The target is an Immunity protein 35 domain-containing protein from Actinomycetes: MTQDELELDMRRLNLPTFAYSLGSDRDEAYCLTHEADGWHVYYSERGNRNSEEVFSTEAAACARLRERVLSDGAVRQWMSGHGNP

The starting antibody Fv, with heavy (HC) and light (LC) chains each numbered sequentially: VH: QVQLLQGGAGLLKPSETLSLTCAVYGGSVSDFYLSWIRQPPGKGLEWIGEINPLGITYYNPSLESRISISVDTSKNQVFLRVRFVTAADTAVYFCSGLNIGSPEEPILDIWGQGTMVTVSS VL: DIVMTQSPLSLPVTPGEPASISCRSSQSLRFKRGGDSLVWYLQKPGQAPHLLIYLASKRASGVPGRFSGSGSGTDFTLKISRVEVEDVGVYYCMQDYTPPLTFGQGTKLEIK

All structures and binding outcomes here come from computer modelling, not measurement.

## Design 1

Q: Do HC Y58→E, HC I100→R, LC R33→Y and LC K58→H make the binder stick better than the starting reference?

A: No, predicted binding is much worse, with no reliable pose. In the reference, HC I100 rests on target E5, L8, D9 and R12, while LC R33 forms a salt bridge with target D4. Putting a positive charge near target R12 and removing that bridge could both hurt.

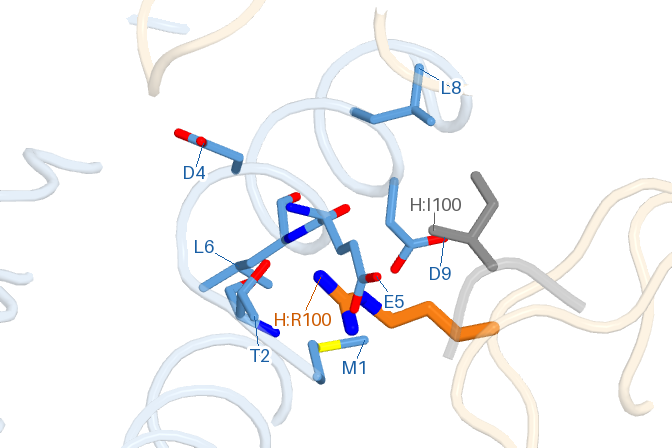
HC I100→R overlaid on the reference pose near target E5, L8 and D9, with the old side chain gray, the new one orange and the target blue. Throughout, dashed lines are the polar contacts of just the one model drawn; the text counts only contacts that most of the models share.

## Design 2

Q: How does binding shift, if at all, with HC Y33→S, LC F31→R, LC K32→R and LC D96→F?

A: The prediction shifts sharply downward, and the pose is uncertain. Serine is probably too short to cover target R12 and L13 as HC Y33 does. Phenylalanine cannot reproduce the salt bridge from LC D96 to target R12.

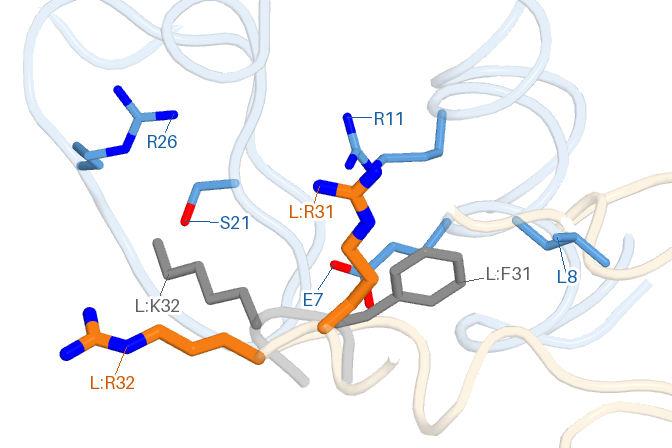
LC F31→R and LC K32→R overlaid on the reference pose near target E7, R11 and R26.

## Design 3

Q: What happens when the binder carries HC Y33→R and HC L54→F?

A: Modelled binding deteriorates badly, leaving no trustworthy pose. Arginine replaces a ring lying against target R12, which may cause repulsion. HC L54 sits against target L13 and L70, where phenylalanine may be too bulky.

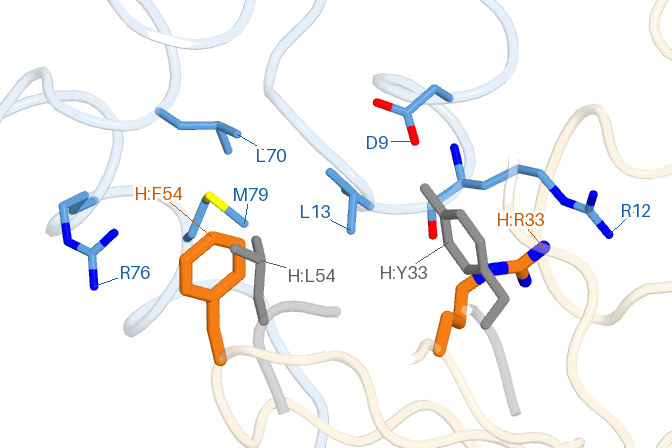
HC Y33→R and HC L54→F with target D9, R12, L13 and L70.

## Design 4

Q: Do LC D96→K and LC Y97→Q strengthen the grip?

A: No, predicted binding is far weaker, and the binder cannot be placed reliably. Lysine reverses a charge paired with target R12, and glutamine removes the ring resting on target R11. Both plausibly suit these arginines poorly.

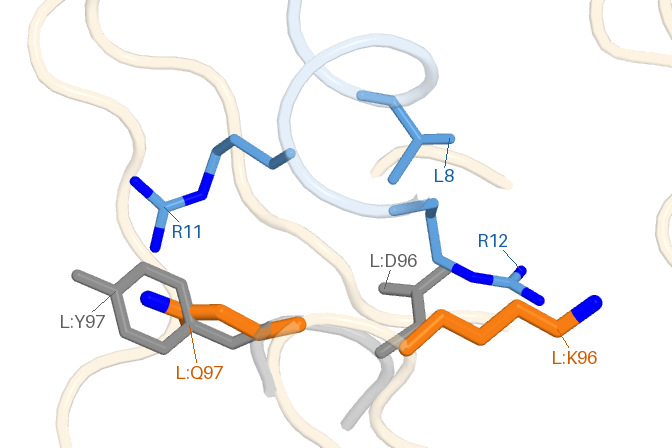
LC D96→K and LC Y97→Q with target L8, R11 and R12.

## Design 5

Q: Which way does binding move with HC P103→R, LC F31→V, LC R33→H and LC Y54→R?

A: It moves steeply downward in the model, with no dependable pose. Histidine likely lacks the reach and charge that let LC R33 engage target Q3, D4, E7 and L22. The hydrogen bond from LC Y54 to target E5 is also at risk.

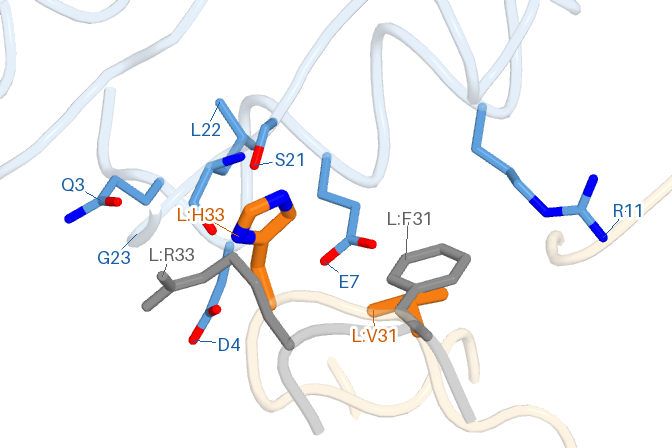
LC R33→H and LC F31→V overlaid on the reference pose near target D4, E7, R11 and L22.

## Design 6

Q: What follows from HC I100→F, HC S102→G, LC F31→T and LC G35→K?

A: Predicted binding improves, and this becomes the reference. HC F100 leaves target E5 but still covers L8, D9 and R12. HC G102 gains a backbone-to-backbone hydrogen bond with target M1, perhaps through glycine's flexibility.

LC T31 trades packing on target L8 for a hydrogen bond to E7, and LC K35 adds a salt bridge to target D4. Both suit this acidic stretch, though the credit cannot be divided among the four mutations.

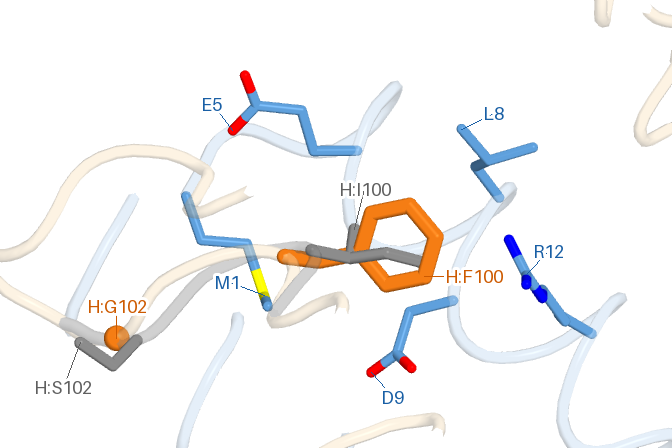
HC I100→F and HC S102→G with target M1, L8, D9 and R12.

## Design 7

Q: Does the binder hold better with HC Y33→D, HC S35→N, LC R33→N and LC D96→E?

A: No, computed binding is much worse, and no convincing pose emerges. Aspartate replaces the HC Y33 ring and may repel target D9. Asparagine, short and neutral, cannot keep the salt bridge from LC R33 to target D4.

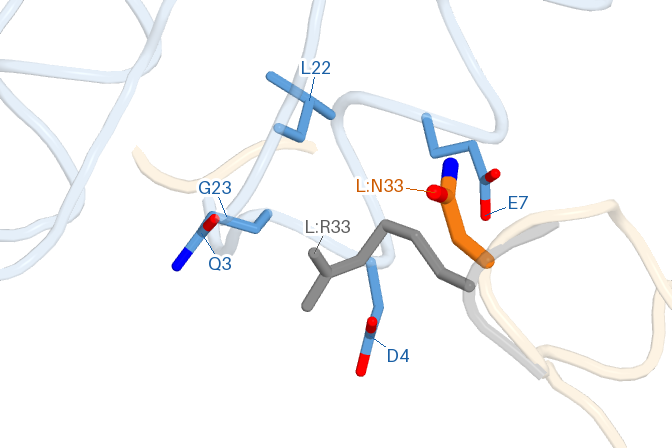
LC R33→N overlaid on the reference pose near target Q3, D4, E7 and L22.

## Design 8

Q: How does binding shift with HC L98→Q and LC L101→D?

A: It shifts far downward in the prediction. Both leucines only graze target R12. HC Q98 gains a hydrogen bond to it, but LC D101 makes no lasting contact and HC G102 loses its bond to target M1. Polar groups may be costly in this greasy spot.

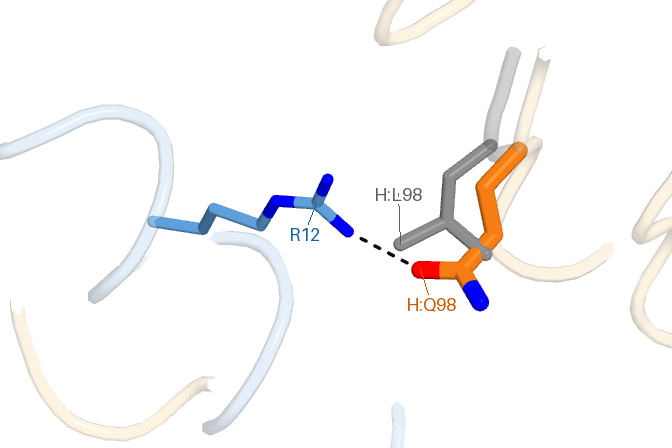
HC L98→Q with target R12.

## Design 9

Q: What happens with HC N52→L, LC K32→R, LC D96→G and LC Y97→H?

A: Binding is expected to deteriorate greatly, and the pose is unresolved. HC N52 lies against target L13 and LC Y97 against target R11, so either fit may be disturbed. LC R32 would also keep a positive charge near target R26.

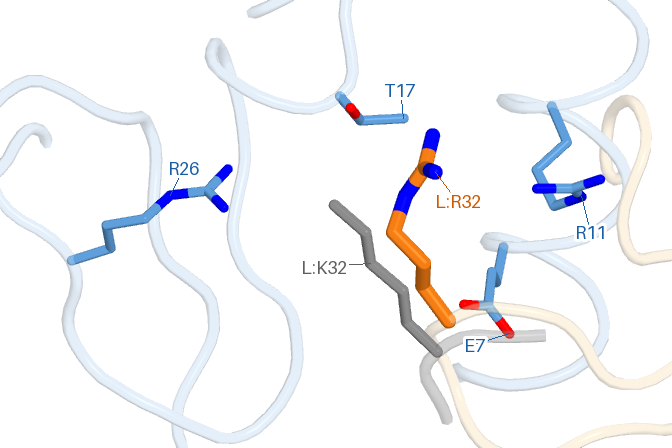
LC K32→R overlaid on the reference pose near target E7, R11 and R26.

## Design 10

Q: Do HC Y59→M, HC F100→I, HC G101→R and LC L101→F tighten binding?

A: No, predicted binding is worse. HC I100 regains target E5 but loses R12, which LC F101 now leans on. HC R101 reaches target M1 and R66, bringing like charges together, and HC G102 loses its bond to target M1. These costs may outweigh the new packing.

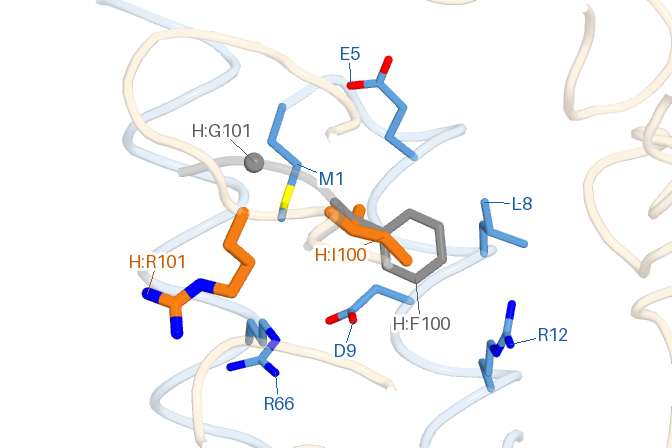
HC F100→I and HC G101→R with target M1, L8, R12 and R66.

## Design 11

Q: How does binding respond to HC P103→E and LC P100→T?

A: The prediction shifts upward, giving a new reference. HC E103 rests on target A59 and A60, whereas proline touched A63. LC position 100 stays clear of the target. Elsewhere, LC R33 gains a salt bridge with target E7, and HC Y58 reaches target G83 and P85. Replacing the prolines may let the loops settle differently.

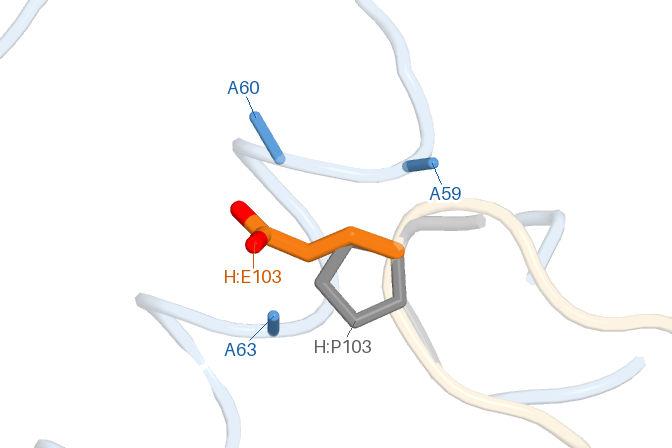
HC P103→E with target A59, A60 and A63.

## Design 12

Q: What happens when the binder carries HC L34→W, HC I107→L, HC L108→V and LC P99→V?

A: Modelled binding improves, and all four are kept. LC V99 adds packing on target R12 to the proline's contact with N14, while HC Y58 lets go of target G83 and P85. The HC mutations make no lasting target contact, so any contribution is presumably indirect.

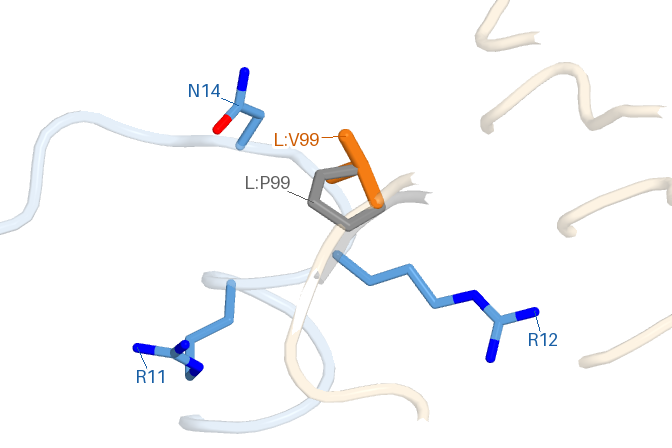
LC P99→V with target R11, R12 and N14.

## Design 13

Q: Do HC N52→L, HC G101→S, LC R33→L and LC L101→Y help the binder stick?

A: No, predicted binding is far worse, with no credible pose. LC R33 pairs with both target D4 and E7 in the reference and hydrogen-bonds to the L22 backbone. Leucine's side chain can do none of this, a likely contributor.

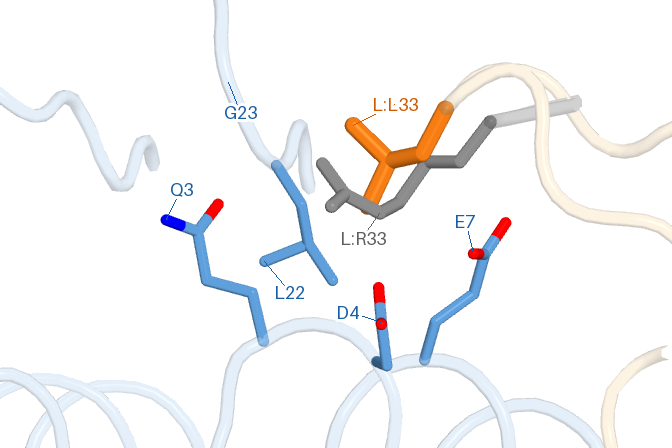
LC R33→L with target Q3, D4, E7 and L22.

## Design 14

Q: Which way does binding shift with HC Y33→F, HC E104→K, LC K32→G and LC L38→V?

A: It shifts upward in the model, and this becomes the reference. HC F33 gives up the hydrogen bonds to target D9 but still covers R12 and L13, suggesting the ring matters more than the hydroxyl.

LC G32 makes a backbone hydrogen bond to target E7, and LC L101 settles onto target R12. LC R33 loses its salt bridge with target E7 but bonds to Q3. HC K104 and LC V38 stay off the target.

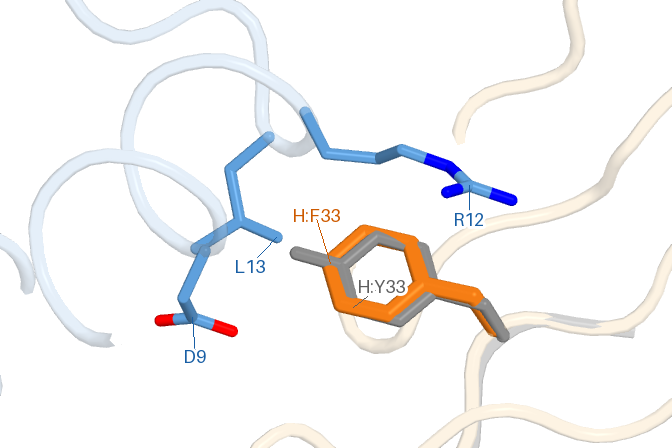
HC Y33→F with target D9, R12 and L13.

## Design 15

Q: What becomes of binding with HC F100→N and LC L101→D?

A: It is predicted to deteriorate sharply, even though HC N100 hydrogen-bonds to target D9 and LC D101 forms a salt bridge with target R12. The ring's packing on target L8 and R12 disappears, as does the HC G102 bond to target M1. The new polar contacts apparently cannot compensate.

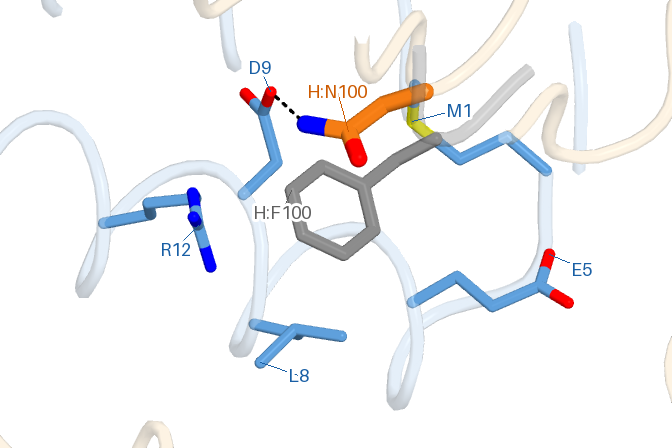
HC F100→N with target L8, D9 and R12.

## Design 16

Q: Is the hold stronger with HC G102→Y, LC K35→L, LC Y97→S and LC V99→D?

A: No, computed binding is much weaker. HC Y102 swaps the backbone bond to target M1 for hydrogen bonds to D9 and R66. LC L35 forfeits the salt bridge to target D4, and LC S97 and LC D99 lose hold of target R11, R12 and N14. The losses seem to dominate.

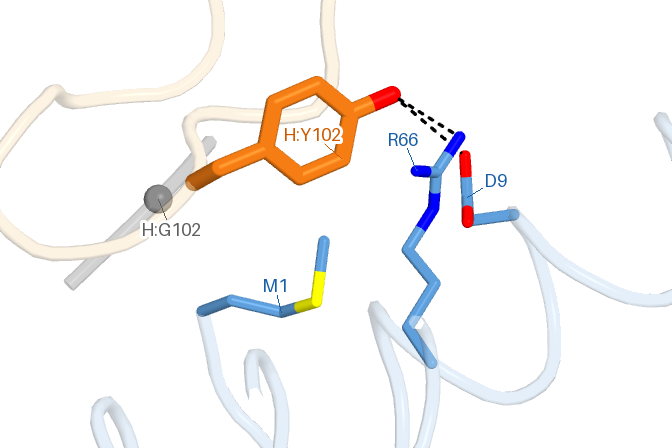
HC G102→Y with target M1, D9 and R66.

## Design 17

Q: How does binding shift with HC P53→A, HC F100→Y, LC T31→Y and LC L55→P?

A: The prediction falls steeply, and the pose is unreliable. HC P53 packs against target L13 and LC L55 against target D4 and L8, and both may lose that fit. The tyrosines could crowd target L8 or E7, but no single cause stands out.

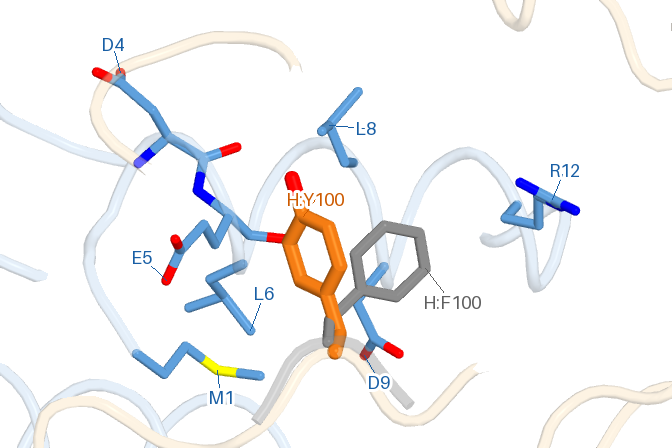
HC F100→Y overlaid on the reference pose near target L8, D9 and R12.

## What the target wants

The best is design 14, which also carries the mutations of designs 6, 11 and 12. It has a confidently modelled interface and is predicted to bind far better than the start: VH: QVQLLQGGAGLLKPSETLSLTCAVYGGSVSDFFWSWIRQPPGKGLEWIGEINPLGITYYNPSLESRISISVDTSKNQVFLRVRFVTAADTAVYFCSGLNFGGEKEPLVDIWGQGTMVTVSS VL: DIVMTQSPLSLPVTPGEPASISCRSSQSLRTGRGKDSVVWYLQKPGQAPHLLIYLASKRASGVPGRFSGSGSGTDFTLKISRVEVEDVGVYYCMQDYTVTLTFGQGTKLEIK

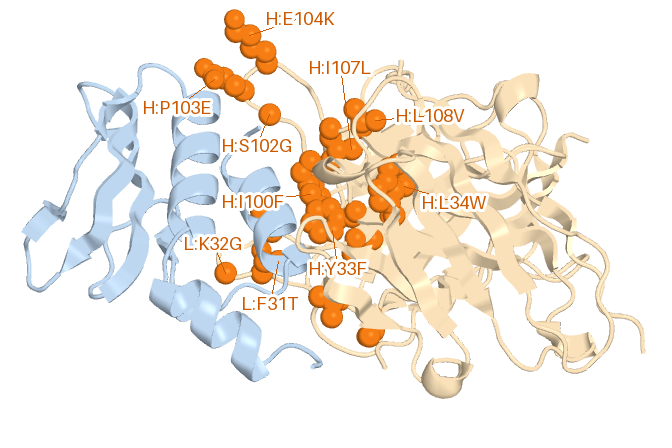
The whole final complex, with the target pale blue, the binder pale orange and mutated side chains as orange spheres.

Since mutations came in groups, individual preferences are inferences. The predictions favor nonpolar cover over target L8, R12 and L13: rings at HC F33 and HC F100, supported by HC P53, HC L54, LC L55, LC V99 and LC L101. Acidic HC E50 and LC D96 balance target R12, and aromatic LC Y97 lies against target R11.

Along the acidic stretch, they favor positive charges and hydrogen-bond donors: LC R33 and LC K35 for target D4, LC Y54 and LC K58 for target E5, and LC T31 and the LC G32 backbone for target E7. Glycine at HC 102 suits the backbone bond to target M1.

They disfavor replacing LC R33 or LC D96, removing the ring at HC 33, and adding positive charge beside target R12 or R66. They also warn against trading nonpolar packing around target R12 for polar contacts, even when a new hydrogen bond or salt bridge forms.